# Editing a minibinder against ribosomal protein bS6

The binder covers one face of a β-sheet and the loops beside it, a surface where leucines, valines and aromatic rings mingle with charged side chains. That surface belongs to bS6, a small ribosomal subunit protein, here from the PVC group of bacteria.

Target sequence: MNKYEALIIFREDLKDTDWETAVAAVESEIQRLDGSVSSTTRLGKREFARPLQKQLSGHYGLMAFELAGDKVAPLLARLKLDERVFRVQVVTAPPVPSAPLAPKQEMAKVEEEEEEDDGVSE

Starting binder: SKKARRIIRVLSDTYEKYKDSMSDNAKNYLLNLLKKLKTDEDEKVFQGVDDEDEIEELFLVRIEIYQ

Computed backbone of the complex, before any changes:
């Protein structure tokens, strides 16, 4: 089981009264794949920085969940079939909240731009 | 890993384009994600949306969340 964070955009014309039903369908699909939803946050209707496929906005939700890594592709494939879902972006959640990394305390080891252990150059 | 390299490029471009308006928390979130993608070249770190403009849009929203 891995921890994931999905940013889900529902289509622009989704009615506010349909939000909970649309989210419940996503949560049910995660449960069907033997996952569990940790939290769901309604971020509200937001305008895109630029039109996406002629849509100017969408209804955003943020969902934290646990799912086996090999079930994420099936989850996304299933969600693409839901007419209410415009886009979904799943990112692996950090296992621990980002500890106090800002403001880059003692960055002496990073100031050197050697971010490559590289054996690889393109 | 060609997909991972494309995502790395889009994410890096998004970071450079908006870094002056991001908090340290948002920067650290994106830099950590870039590090995971570069180190592991594992596209499973980031899945779903493949279009470059849409990837950028969704990262702009995540930047707002982590401000």
């Amino acid at each position: 089981m891995n921890k994931y964070e999905a940013l889900i955009i529902f289509r622009e014309d989704l009615k506010d009264t349909d939000w909970e039903t649309a989210v419940a369908a996503v949560e049910s699909e995660i449960q069907r794949l033997d996952g569990s939803v940790s939290s769901t946050t309604r971020l509200g209707k937001r305008e895109f920085a630029r039109p996406l496929q002629k849509q100017l906005s969408g209804h955003y939700g943020l969902m934290a969940f646990e799912l086996a890594g090999d079930k994420v592709a099936p989850l996304l494939a299933r969600l693409k079939l839901d007419e209410r879902v415009f886009r979904v972006q799943v990112v692996t959640a950090p296992p621990v909240p980002s500890a106090p990394l800002a403001p880059k305390q003692e960055m002496a080891k990073v100031e050197e731009e050697e971010e490559e252990d590289d054996g690889v150059s393109e | 890993s060609k997909k991972a390299r494309r995502i790395i490029r889009v994410l890096s471009d998004t970071y450079e384009k908006y870094k002056d308006s991001m908090s340290d928390n948002a920067k650290n979130y994106l830099l950590n994600l870039l590090k995971k993608l570069k180190t592991d070249e594992d596209e499973k770190v980031f899945q779903g949306v493949d279009d470059e403009d849409e990837i950028e849009e969704l990262f702009l929203v995540r930047i707002e969340i982590y401000q």

The 67-residue binder lays its third helix across the sheet, while the preceding loop runs along a target strand and the second helix sits nearby. Each round edits the running best, initially this starting design, and is compared with it. All structures and effects on binding here are computed, so treat them as plausible guesses that no experiment has measured.

## The third helix and the loop before it

Round 1 changes glutamate 57 to glutamine and arginine 62 to leucine. The binder's Glu57 touches target Phe48, Ala49 and Leu52, while its Arg62 forms a salt bridge with target Glu5 and also contacts Leu7, Gln89 and Val91. Following these edits, the complex shows essentially unchanged predicted binding.

Leu62 finds no lasting partner, but Gln57 keeps a hydrogen bond to the target's Ala49 backbone and adds one to its Tyr60. The binder shifts, and new bonds elsewhere may offset the loss. Neither edit is kept.

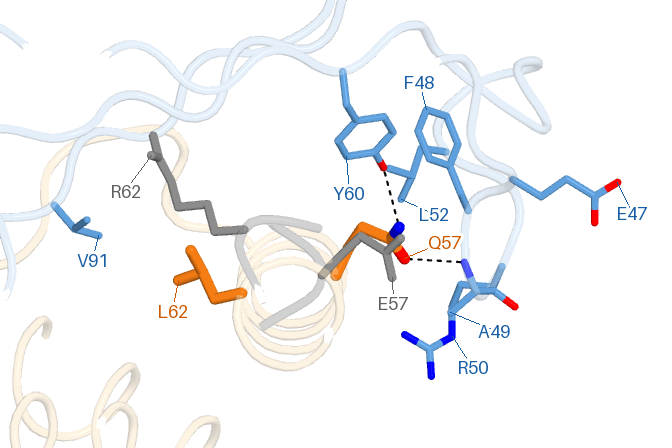
Glutamate 57 to glutamine and arginine 62 to leucine near target Phe48, Ala49, Tyr60 and Val91, with old side chains gray, new ones orange and target residues blue. The close-ups each come from a single predicted structure, whose polar contacts are dashed; some don't hold up in repeat predictions, and the text doesn't count them.

Round 2 takes valine 45 to leucine and glutamate 64 to tryptophan. Val45 shares a backbone hydrogen bond with target Thr92, and Glu64 a salt bridge with target Arg46. Upon these edits, the complex is predicted to form about as readily, so both are dropped.

Leu45 keeps the backbone bond and leans against Thr92. Trp64 rests on target Leu43 and Arg46, perhaps making up in surface contact what it loses in charge pairing.

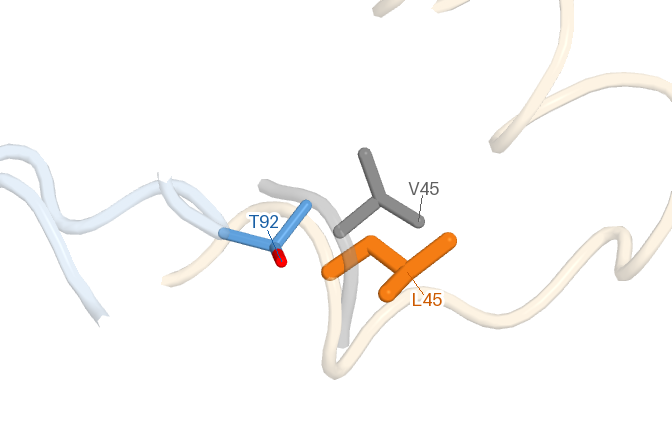
Valine 45 to leucine, with target Thr92.

Round 3 changes leucine 58 to lysine and arginine 62 to glutamate. Leu58 lies against target Leu7, Ile9 and Gln89, near Arg62's network around target Glu5. So, variant versus running best: they are expected to bind about the same.

The binder adopts a different pose, with both new residues hydrogen bonding to target Gln89 and Lys58 also bonding to the target's Val90 backbone. This rearrangement may explain how two drastic edits are tolerated. The starting design stays.

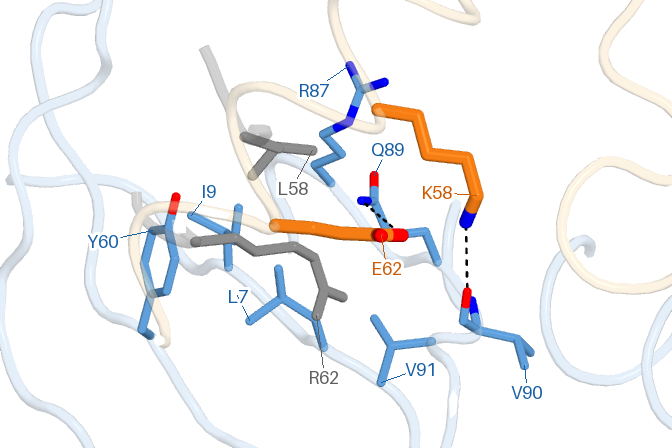
Leucine 58 to lysine and arginine 62 to glutamate, with target Leu7, Ile9, Gln89, Val90 and Val91.

Round 4 edits isoleucine 65 to phenylalanine, where the binder meets target Leu43 and Leu62. The variant is predicted to keep roughly the affinity of the running best and is set aside.

The ring holds both leucines and reaches target Thr41, but binder Glu56 loses its salt bridge to target Arg50. The patch seems to accept a larger hydrophobic group without rewarding it.

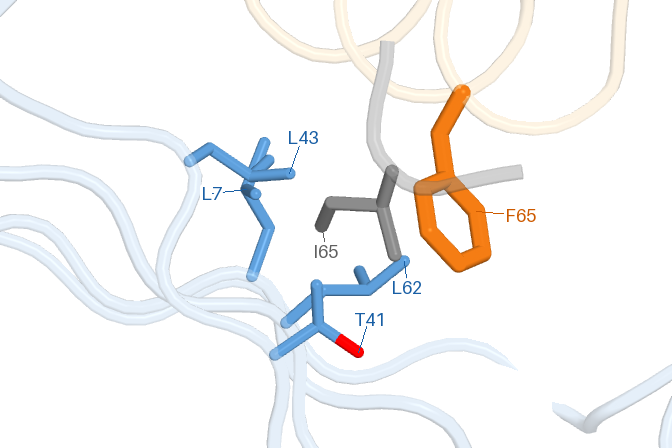
Isoleucine 65 to phenylalanine, with target Leu7, Thr41, Leu43 and Leu62.

Round 5 tries valine 45 to isoleucine, at the loop's backbone link to target Thr92. The computed verdict is neutral for binding, and valine stays.

Like leucine, isoleucine preserves the link and adds contact with Thr92. A bond between backbones needs no particular side chain, which probably explains why these similar residues are interchangeable.

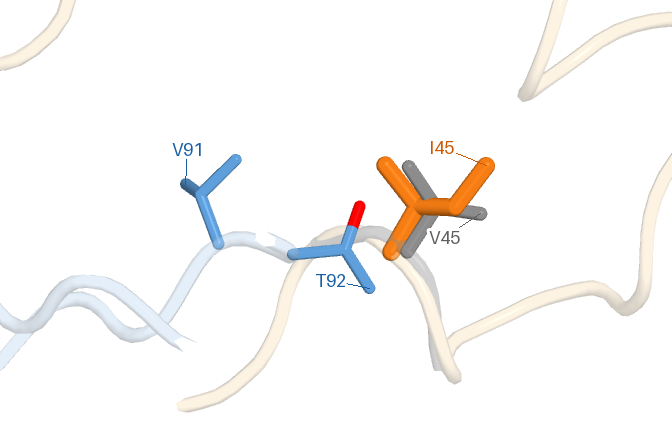
Valine 45 to isoleucine near target Val91 and Thr92, with the old binder laid onto the new pose.

Round 6 puts a ring at that same link to target Thr92, changing valine 45 to tyrosine. The predicted effect on binding, judged against the running best, is neutral.

The binder shifts, leaving Tyr45 only grazing target Val90, Val91 and Thr92. Both its own backbone bond and the one from binder Gln47 to target Val90 disappear. The contacts do not explain why this costs so little, and the edit is dropped.

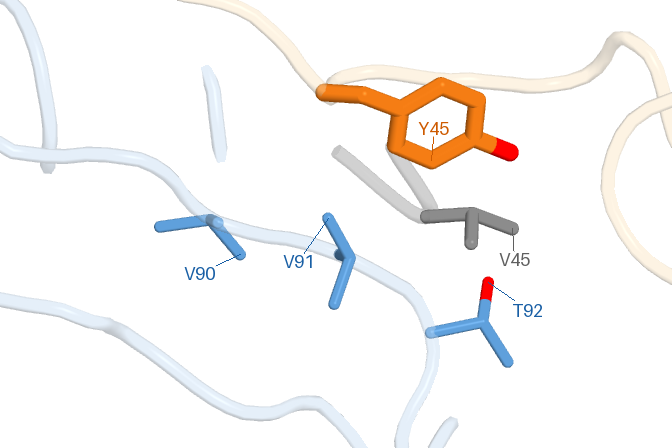
Valine 45 to tyrosine near target Val90, Val91 and Thr92, with the old binder laid onto the new pose.

Round 7 changes arginine 62 to glutamine and glutamate 64 to arginine, the residues that form salt bridges with target Glu5 and Arg46, respectively. Following these edits, the complex shows impaired predicted binding, and both are discarded.

The binder can no longer be placed reliably, so its new contacts are unknown. Each bridge has been lost before without a clear penalty. Losing both, or setting a positive charge beside the target's Arg46, could be the trouble.

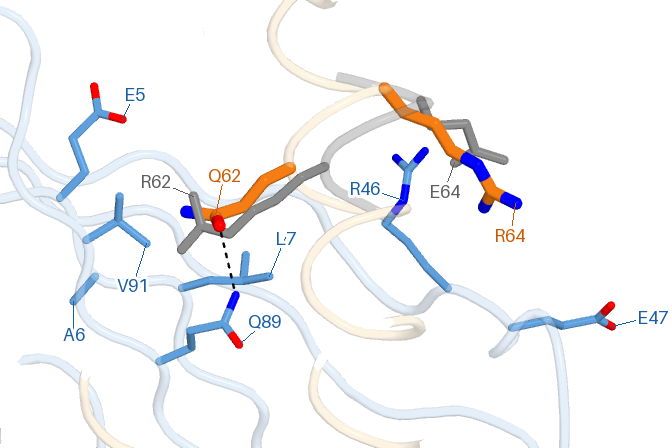
Arginine 62 to glutamine and glutamate 64 to arginine, with target Glu5, Leu7, Arg46, Gln89 and Val91.

## The margins of the interface

Round 8 changes lysine 38 to glutamate, at a second-helix position with no stable target contact. Upon this charge reversal, the complex is expected to form about as readily.

Glu38 finds no partner either, so charge here probably matters little. Lysine stays.

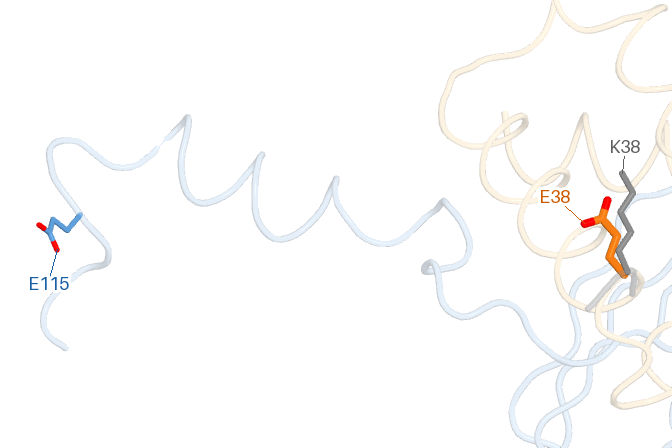
Lysine 38 to glutamate, with target Glu115.

Round 9 edits leucine 60 to isoleucine, where the third helix just brushes target Ala49. So, against the running best, the variant is predicted to bind about the same.

Ile60 makes the same faint contact, as might be expected of an isomer at the margin. Binder Lys36 gains a hydrogen bond to the target's Ala93 backbone, to no evident benefit, and the edit is dropped.

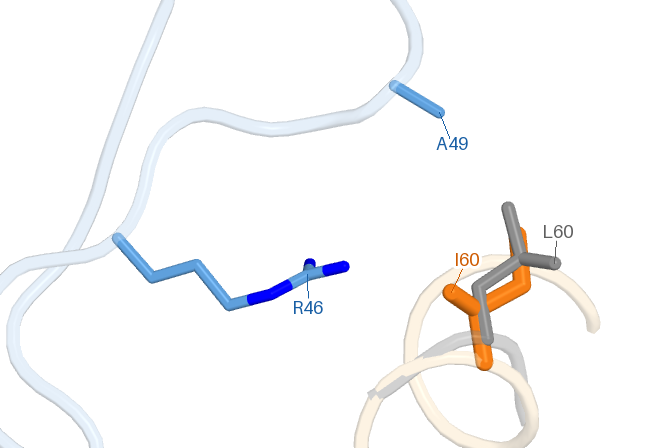
Leucine 60 to isoleucine, with target Arg46 and Ala49.

## Around the target's Arg46 and Gln89

Round 10 changes glutamate 64 to tyrosine, removing the acid that pairs with target Arg46. The variant is expected to keep about the affinity of the running best, which stays in place.

Tyr64 lies against the arginine, much as tryptophan did. Aromatic rings often associate well with arginine, so a ring may be a fair substitute for this salt bridge.

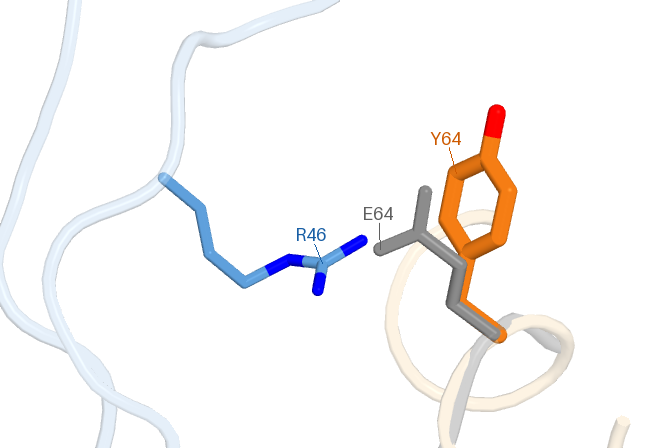
Glutamate 64 to tyrosine beside target Arg46, with the old binder laid onto the new pose.

Round 11 takes isoleucine 55 to valine and leucine 58 to alanine. Ile55 skims target Gln89, while Leu58 contacts it along with target Leu7 and Ile9. The modelled verdict is neutral for binding, and neither edit is kept.

Val55 still skims Gln89, and Ala58 touches only that residue. Together with round 3, this suggests that Leu58's hydrophobic contacts are less essential than they look.

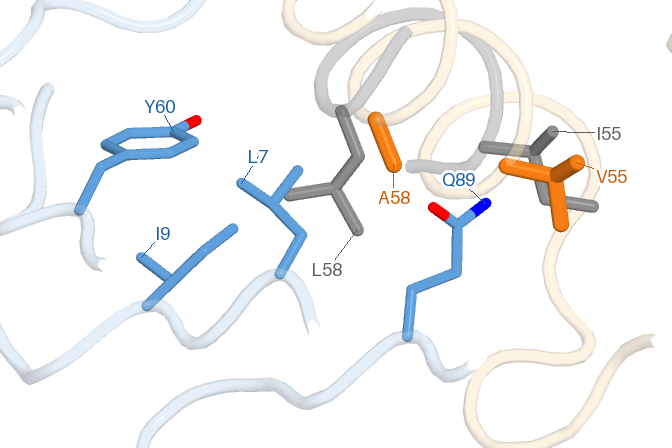
Isoleucine 55 to valine and leucine 58 to alanine, with target Leu7, Ile9, Tyr60 and Gln89.

Round 12 changes phenylalanine 59 to methionine, at a third-helix position in only glancing contact with target Gln89. The predicted effect on binding is an improvement, and this variant becomes the running best.

Met59 has no persistent target contact. Binder Lys36 again bonds to target Ala93, but it did so in neutral rounds too, so the contacts do not explain the gain. A flexible side chain might help the binder's own helix settle.

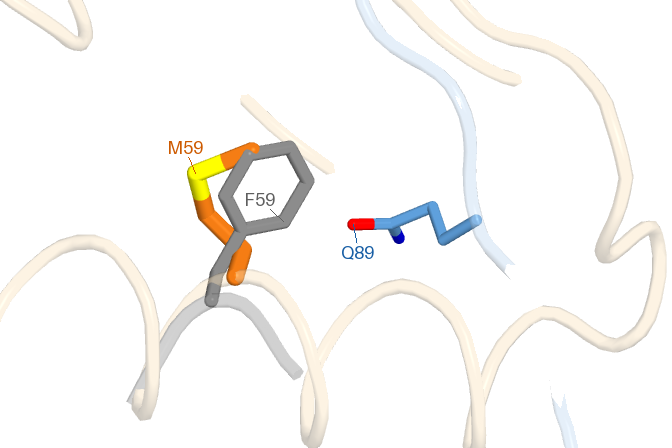
Phenylalanine 59 to methionine, with target Gln89.

Round 13 edits phenylalanine 46 to isoleucine, in the binder loop where it rests against target Gln89 and Val91. Following the edit, the complex shows improved predicted binding, so Ile46 joins Met59 in the running best.

Isoleucine touches the same two residues. Its smaller, β-branched side chain favors an extended backbone, which may suit a loop running alongside a target strand.

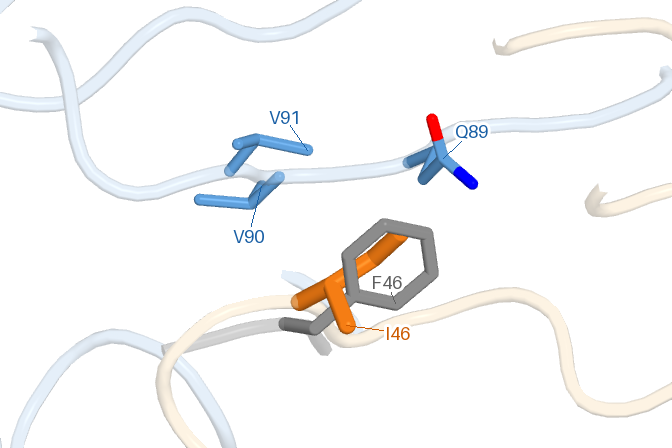
Phenylalanine 46 to isoleucine, with target Gln89, Val90 and Val91.

## The second helix and the start of the third

Round 14 changes asparagine 28 to histidine. Asn28 touched target Leu101 at the outset but has no regular partner in the running best. Upon this edit, the complex is predicted to form about as readily.

His28 also makes no lasting contact, suggesting that the position contributes little. Asparagine stays.

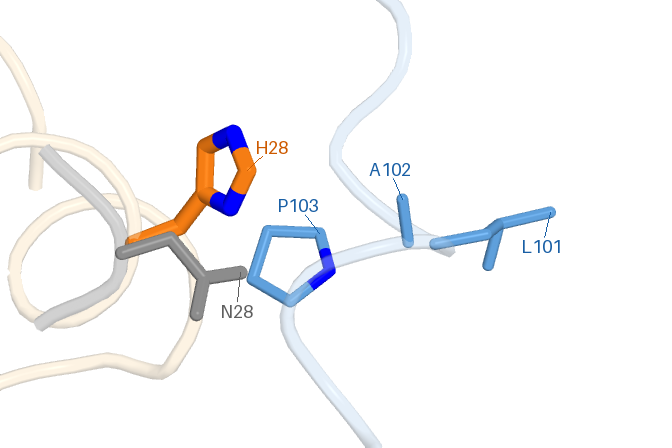
Asparagine 28 to histidine, with target Leu101, Ala102 and Pro103.

Round 15 changes tyrosine 29 to phenylalanine and glutamate 54 to methionine. Tyr29 rests on target Pro94, while Glu54 touches target Leu52 and forms a salt bridge with target Arg87. So, against the running best, the variant is predicted to bind far more weakly, and it is discarded.

Phe29 keeps Pro94 and adds target Val91. Met54 retains both neighbors but cannot pair with the arginine's charge. That lost bridge is the likeliest cause, although the missing tyrosine hydroxyl cannot be ruled out.

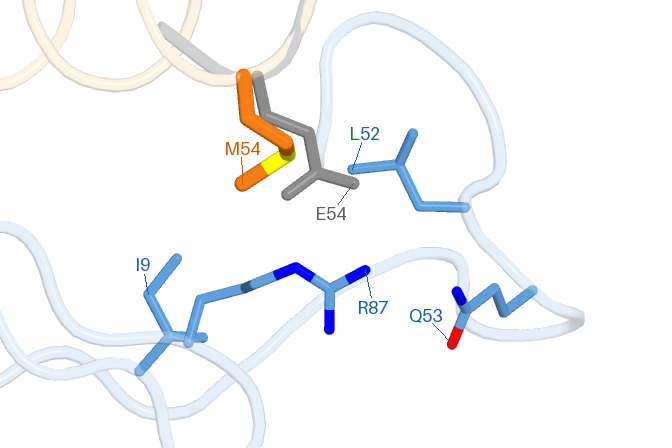
Glutamate 54 to methionine, with target Ile9, Leu52, Gln53 and Arg87.

Round 16 takes lysine 36 to leucine and glutamate 57 to glutamine. Lys36 lightly touches target Thr92 and Ala93, while Glu57 contacts target Phe48 and Ala49 and hydrogen bonds to the latter's backbone. The variant is predicted to gain affinity and becomes the running best.

Leu36 has no steady partner, and Gln57 only brushes target Gln53, Lys54 and Leu56. Binder Leu58 picks up target Leu56 while several other contacts vanish, leaving the gain without a clear explanation. Gln57 also appeared in the neutral round 1, but neither edit has been tested alone.

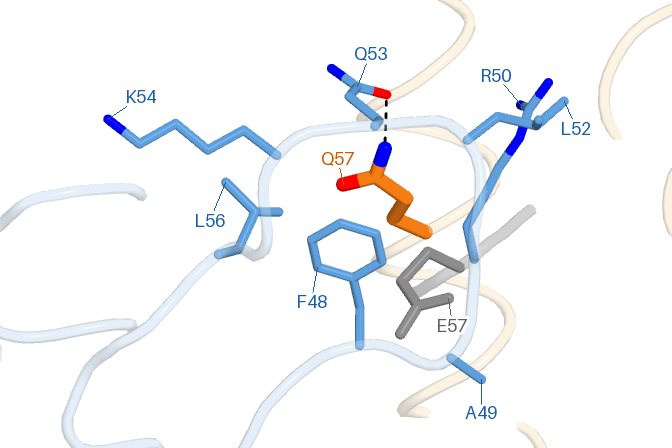
Glutamate 57 to glutamine, with target Phe48, Ala49, Gln53, Lys54 and Leu56.

Round 17 changes asparagine 28 to serine and leucine 33 to methionine. Asn28 has no stable target contact, and Leu33 sits against target Val91. The computed verdict is destabilizing for binding, so both edits are dropped.

Ser28 stays unpartnered and Met33 still meets Val91, so the contacts offer no explanation. Methionine may fit less snugly, or serine may weaken the helix.

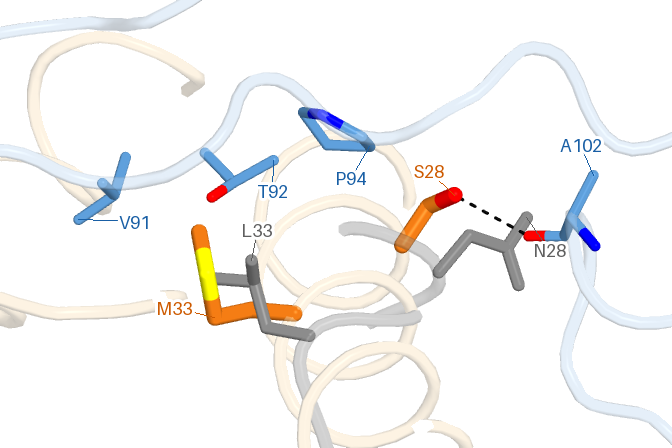
Asparagine 28 to serine and leucine 33 to methionine, with target Val91, Thr92, Pro94 and Ala102.

## What this surface asks of a binder

The best design comes from round 16 and carries lysine 36 to leucine, phenylalanine 46 to isoleucine, glutamate 57 to glutamine and phenylalanine 59 to methionine. It is predicted to bind far better than the start, with a confidently modelled interface.

Final binder: SKKARRIIRVLSDTYEKYKDSMSDNAKNYLLNLLKLLKTDEDEKVIQGVDDEDEIEQLMLVRIEIYQ

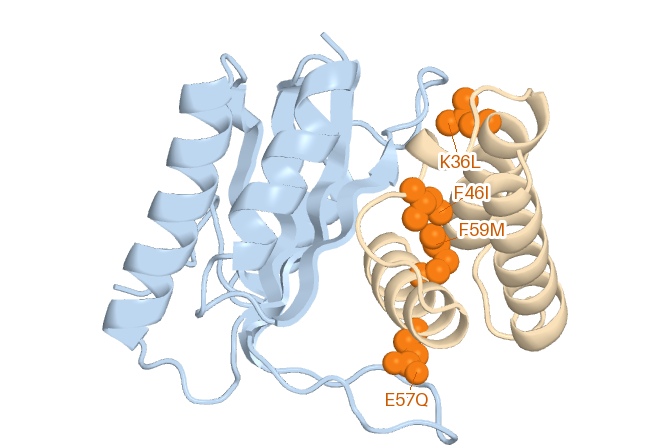
The whole final complex, with the target pale blue, the binder pale orange and side chains that differ from the start as orange spheres.

The predictions favor a binder loop that runs along the target's strand, with Val45 and Gln47 bonding backbone to backbone with target Thr92 and Val90. Between them, position 46 does better with a compact, branched hydrophobic residue than with phenylalanine. Binder Leu33 helps cover target Val91, while binder Leu58, Val61 and Ile65 spread over the patch formed by target Leu7, Leu43, Phe48, Leu56, Tyr60 and Leu62. Extra bulk at 45 or 65 brings no predicted gain.

Around that patch, the favored design pairs binder Glu54 with target Arg87, binder Arg62 with target Glu5, and binder Glu64 with target Arg46. An acid at 54 looks the most valuable, though it was never tested alone, while 64 also accepts an aromatic ring. Away from the main contacts, the predictions prefer methionine at 59, and leucine at 36 together with glutamine at 57.

They argue against three combinations: methionine at 54 with phenylalanine at 29, glutamine at 62 with arginine at 64, and serine at 28 with methionine at 33.